Our target was a MarR-family transcriptional regulator from Pseudomonadota: MNDIETLRRLLTAQLLQAGRQWRRIAEKELEKLGISEACAAPLLWTGRLGGGVRQVTLASYVGIEGPSLVRLLDQLAAADLIVRRDDPTDRRAKTIWLTDEGERLSGRIEELLVDLRGQVLADVGKADLEATLRVLKAFDEASIRAATEEVVP

We started from this 86-residue minibinder: MTFADYLPPKQRRAFKFYLDEAARGYLSRRLARLFIAHFFDVARAAAVRHGRSIAEMERLKREHLREGLVVEAGMSDEKLEDLIRR

Backbone model:
Amino acid sequence: MNDIETLRRLLTAQLLQAGRQWRRIAEKELEKLGISEACAAPLLWTGRLGGGVRQVTLASYVGIEGPSLVRLLDQLAAADLIVRRDDPTDRRAKTIWLTDEGERLSGRIEELLVDLRGQVLADVGKADLEATLRVLKAFDEASIRAATEEVVP
Amino acid sequence: MTFADYLPPKQRRAFKFYLDEAARGYLSRRLARLFIAHFFDVARAAAVRHGRSIAEMERLKREHLREGLVVEAGMSDEKLEDLIRR
Repeated sequence: MNDIETLRRLLTAQLLQAGRQWRRIAEKELEKLGISEACAAPLLWTGRLGGGVRQVTLASYVGIEGPSLVRLLDQLAAADLIVRRDDPTDRRAKTIWLTDEGERLSGRIEELLVDLRGQVLADVGKADLEATLRVLKAFDEASIRAATEEVVP
Repeated sequence: MTFADYLPPKQRRAFKFYLDEAARGYLSRRLARLFIAHFFDVARAAAVRHGRSIAEMERLKREHLREGLVVEAGMSDEKLEDLIRR
């Protein structure tokens, strides 16, 4: 136990699986509210950002491609959870806003996830959470660096 | 006046929350850039409703982003210059 290479190997080997496990746990709980995890993500991010979110920006927050987001937004709009409004600075762009029902459901989802995170991470202290966030940030920084080198070979 | 002064109350509260998280170092660079871009878009739309031009707001973005990050987030001038240079 355990040279630093062993820790790095175990971390990277387990990172994606942990993300998938969290998604499965959340999806199970979200079923109780009648919404898929896929639809909940754009609803939540729109609410967290206070509305007025451009679709391209929302796609970046959710972490999916534009066409995939459009399909989810169409489903959310059909369910009367979001509306699209014109952007006064660019008539070709739409911004995403929550309806009153969207705000209510988003709030219930947030409460559910607060409780769920508290249960799942009950034995993980603040220092470990902060360390984990620093680890995740390292991947983000490396990704930015790689994209920059690719653009400027 | 900063671009944040144009934010409606709900968006202004959200902006201050994310700015505080950035100051604590909890946000990745990618997320920090996304929230700044979003809140500037909201502020610009509100300011255009009050008769400001789009070009004027883009200039204001550059000037007040510098001030906002130094004052609101506690970012040092050196750190800010490094971020803007890239």

On the target, the site ran from L49, G50 and Y61 to a loop bearing P88 and a helix bearing E130, L133 and D140. The binder met it with its first two helices and the loop between them. Every structure here, like every effect on binding, came from computation rather than experiment.

## Round 1

The Y26E, S28E, A45M variant was predicted to lose much of its affinity. It found no reliable placement, so we had only the old contacts to go on. Binder Y26 had rested against target E130, and binder S28 against target D140, so both glutamates plausibly met repulsion.

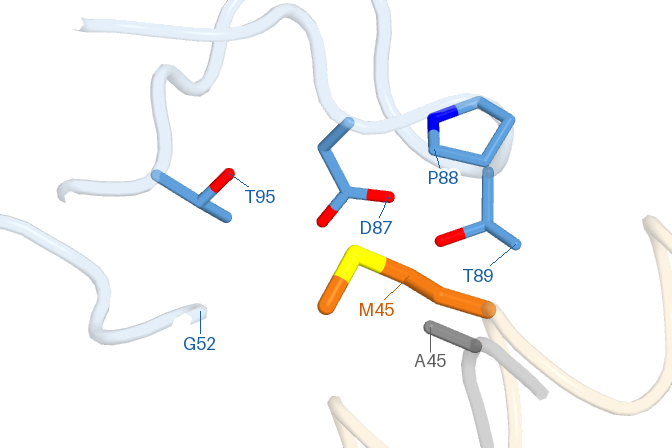
A45M is shown with the old side chain gray, the new one orange, and target residues including P88 and T89 blue. Each close-up shows one of several predicted models, with close polar atoms joined by dashes; the discussion ignores those that don't recur across predictions.

## Round 2

If tested, S28Q with R29K was expected to come out level with the incumbent, still our starting design. Glutamine kept the contact with target D140. Lysine lost the salt bridge to target E141, which therefore seemed dispensable. Neither edit was kept.

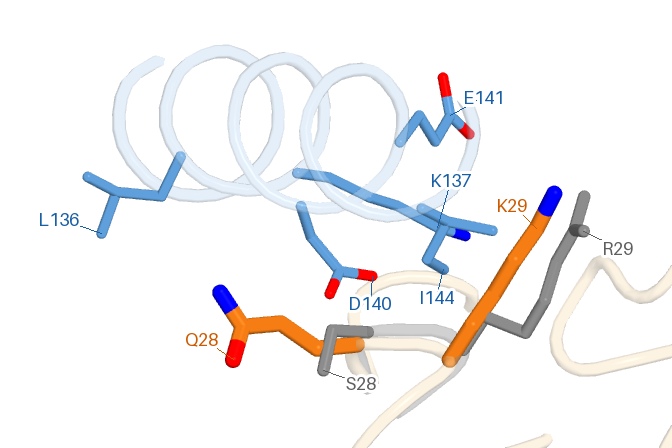
S28Q and R29K appear beside target D140, E141 and I144.

## Round 3

Introduced together, K10Y, G25W and R33M were a major setback for predicted binding. The complex could not be modelled with confidence. Tyrosine could not preserve binder K10's salt bridge to target E103, and tryptophan may have strained the binder's loop.

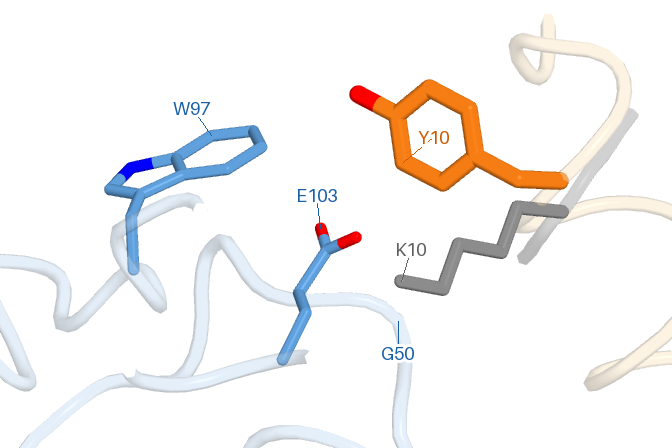
K10Y appears near target G50, W97 and E103.

## Round 4

Y26F, R30K and L34P made for a looser binder than the incumbent, by prediction. Phenylalanine lost the hydrogen bond to target E130, and lysine the salt bridge to target D140. Proline, which has no amide hydrogen, lost the backbone hydrogen bond to target Y61. Any of these could have mattered.

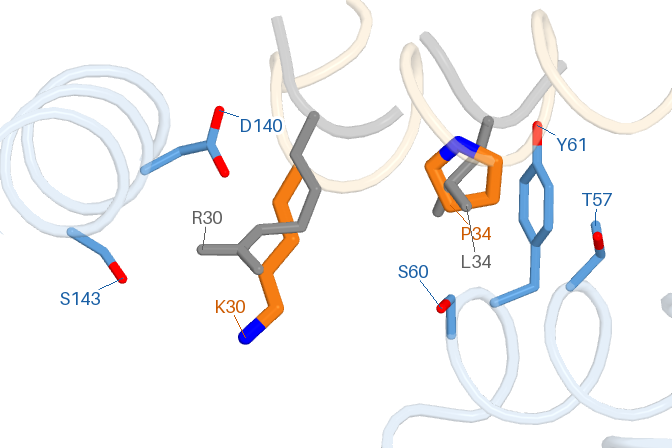
L34P and R30K are drawn with target S60, Y61 and D140.

## Round 5

The A14G and R59E edits severely compromised computed affinity, leaving no trustworthy pose. Binder A14 had only grazed target R48 and L49, and binder R59 had no lasting contact, so the interface offered little explanation.

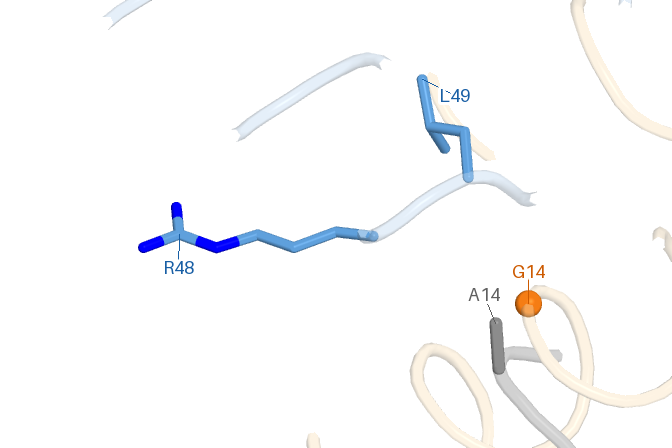
A14G sits beside target R48 and L49.

## Round 6

The F17V, L31M variant was predicted to gain affinity, and became the incumbent. In the binder's second helix, leucine had touched target Y61; the longer, flexible methionine reached target W45 as well. Sulfur packs well against aromatic rings, a plausible reason for the gain, though binder V17 could have helped from outside the interface.

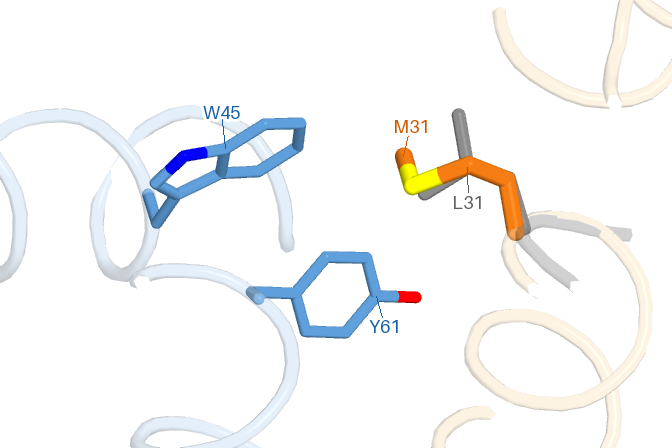
L31M is shown with target W45 and Y61.

## Round 7

If tested, Y26H with K79Y was expected to fall behind the incumbent. The binder's loop tyrosine had hydrogen-bonded to target E130 and lain against target L133, whereas the smaller histidine scarcely reached either. That seemed the likelier cause, since binder position 79 had little contact to lose.

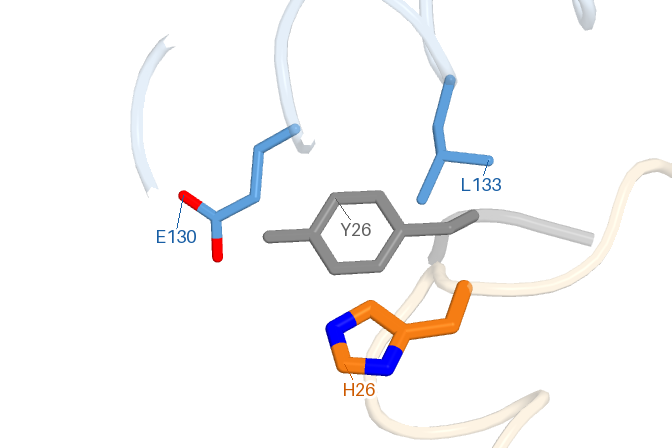
Y26H appears alongside target E130 and L133.

## Round 8

Introduced together, K16E, R29E and K61F were a large improvement in predicted binding, and all were carried forward. The contacts did not explain it. Binder E29 traded a salt bridge with target E141 for a like-charge approach, and binder positions 16 and 61 had no steady partners. Elsewhere, binder Y18 settled against target L49 while some other contacts lapsed.

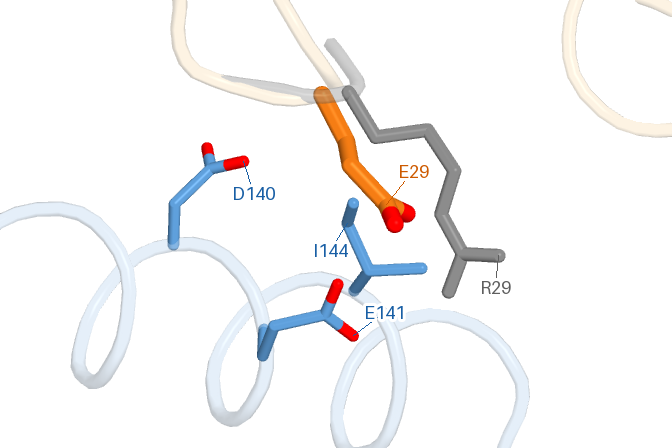
R29E is drawn with target D140, E141 and I144.

## Round 9

M1P and Y18Q made the binder tighter in the model, giving a new incumbent. In the first helix, tyrosine had leaned on target L49; glutamine instead hydrogen-bonded to target Y61. With the proline making no steady contact, that polar pairing was a possible, but unisolated, cause.

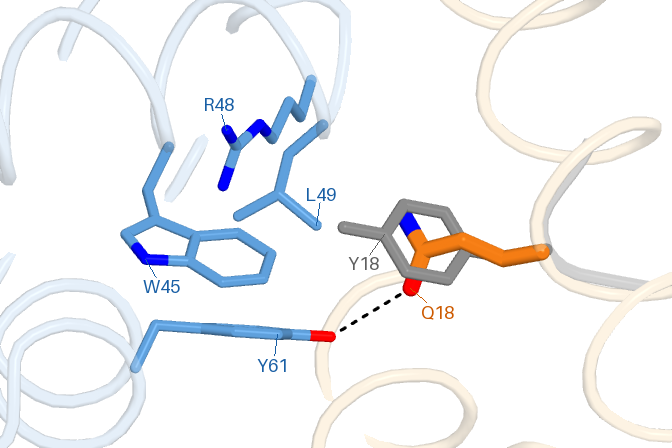
Y18Q sits among target W45, R48, L49 and Y61.

## Round 10

The A14L, Y26M and R30H edits sharply reduced predicted affinity. Leucine met target R48 where alanine had met target L49, methionine let go of target E130 and L133, and histidine lost the hydrogen bond to target S60's backbone. The damage may have been spread across the site.

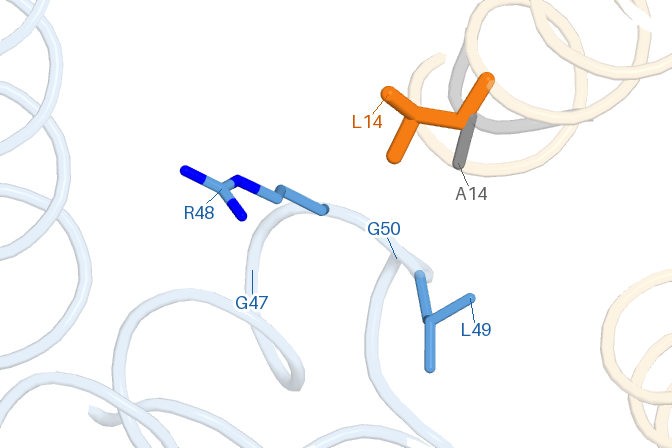
A14L is shown near target R48, L49 and G50.

## Round 11

The Q11A, L27A, A45Y variant was predicted to lose affinity. Tyrosine added hydrogen bonds to target D87 and the backbone of target G52, while binder position 27 remained peripheral. But binder A11 lost glutamine's hydrogen bond to target G51's backbone, which perhaps outweighed those additions.

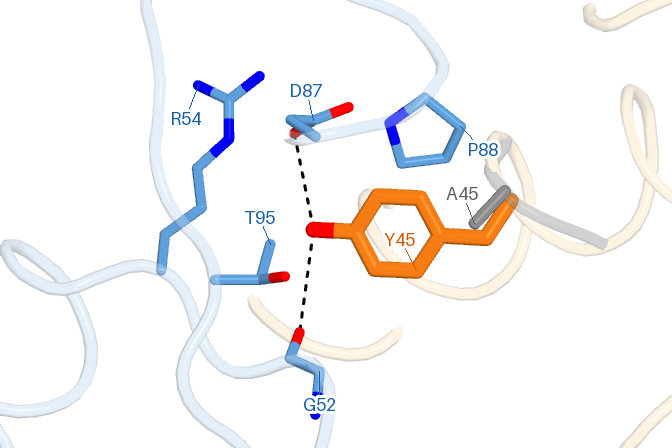
A45Y appears with target G52, D87, P88 and T95.

## Round 12

If tested, A45M with R86Y was expected to tie with the incumbent, which stayed. Methionine extended alanine's packing from target P88 to target G52 and T95, while the binder's terminal tyrosine found no partner. Apparently there was room at binder position 45, but little reward for filling it.

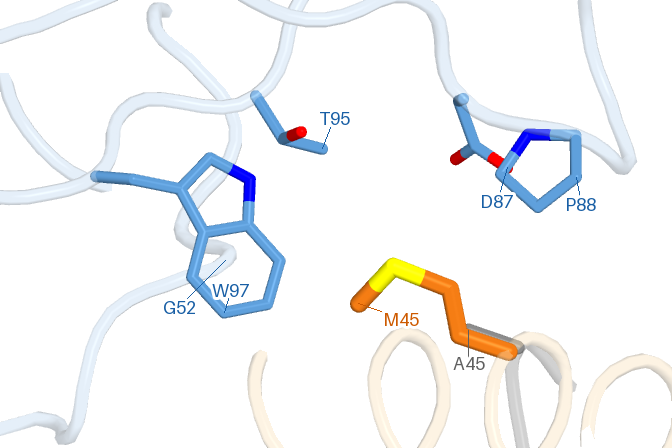
A45M is drawn beside target G52, P88 and T95.

## Round 13

Introduced together, E16N, E21I and E29R were neutral for predicted binding, and were not kept. Only binder position 29 touched the target steadily: arginine retained the backbone hydrogen bond to target D140 and added packing against target I144. This argued against crediting R29E alone for round 8.

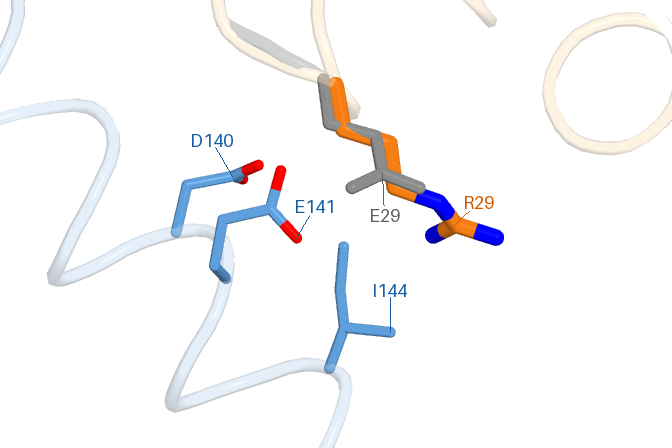
E29R appears near target D140, E141 and I144.

## Round 14

Q11M and A14L made the modelled binder far looser than the incumbent. Methionine reached target W97 but gave up the hydrogen bond to target G51. Leucine again contacted target R48 in place of L49, suggesting that its bulk displaced the binder's first helix.

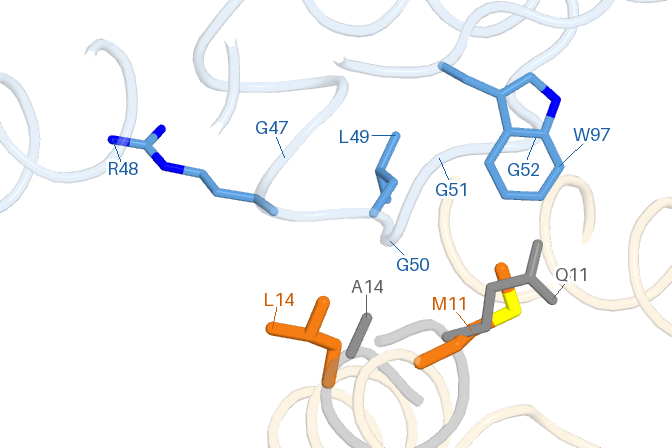
Q11M and A14L are shown with target R48, L49, G51 and W97.

## Round 15

The A14G and E21L edits spared computed affinity, and the incumbent stood. Glycine only brushed target L49, where alanine had packed, and binder position 21 stayed out of contact. This cast suspicion on R59E in round 5, although the binder had changed since then.

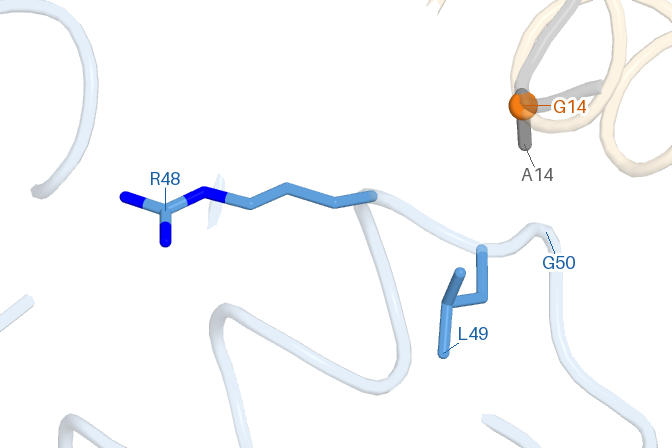
A14G is drawn near target R48, L49 and G50.

## Round 16

The M31Q, R86A variant was predicted to keep the incumbent's affinity, and did not replace it. Glutamine gave up most of methionine's packing against target W45 and Y61, while the binder's terminus stayed free. That tempered our reading of round 6: the aromatic packing seemed optional by now.

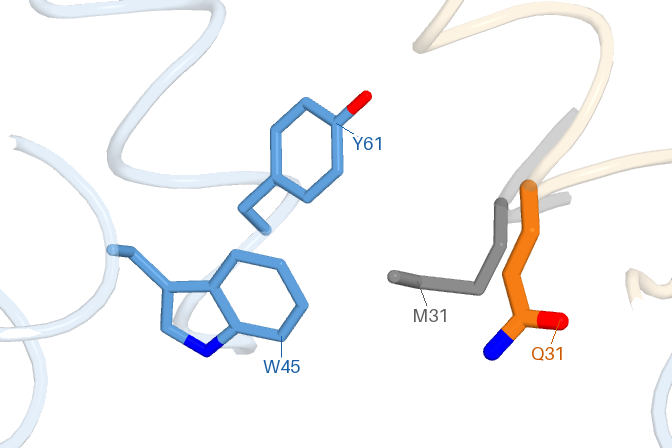
M31Q sits beside target W45 and Y61.

## What the target wanted

The best design emerged from round 9, carrying M1P, K16E, F17V, Y18Q, R29E, L31M and K61F: PTFADYLPPKQRRAFEVQLDEAARGYLSERMARLFIAHFFDVARAAAVRHGRSIAEMERLFREHLREGLVVEAGMSDEKLEDLIRR

Its interface was confidently modelled, and its predicted binding was far better than at the start.

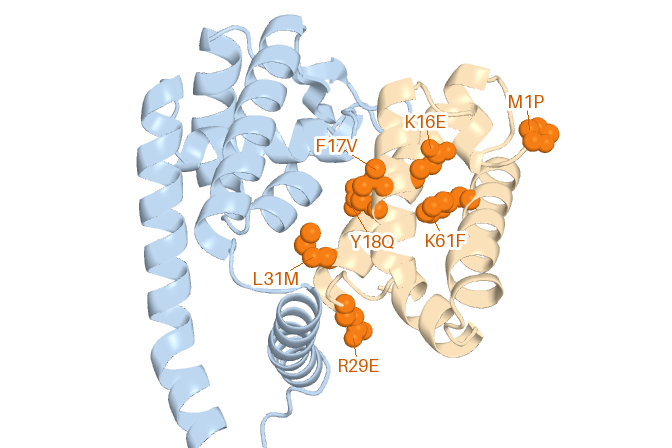
The final complex shows the target in pale blue, the binder in pale orange, and side chains changed from the start as orange spheres.

Because edits always came in groups, our lessons remained inferences. In the binder's first helix, the predictions favored glutamines at 11 and 18, hydrogen-bonding to target G51 and Y61 respectively, and a small residue at 14 beside target L49. In its loop they favored Y26, whose ring and hydroxyl suited target L133 and E130; every variant replacing it fell behind.

In the binder's second helix, they favored R30 spanning target S60 and D140, with hydrophobic M31 and L34 around target Y61, though glutamine was tolerated at 31. Binder H38 against target L49 and binder D41 paired with target R54 also held the modelled interface, but were never varied. Binder position 29 accepted either charge, and alanine sufficed at 45.

The predictions counselled against bulk at binder position 14, proline at 34, and nonpolar replacements at 11. Overall, they favored preserving the hydrogen bonds of binder Q11, Y26 and R30 over simply adding contact.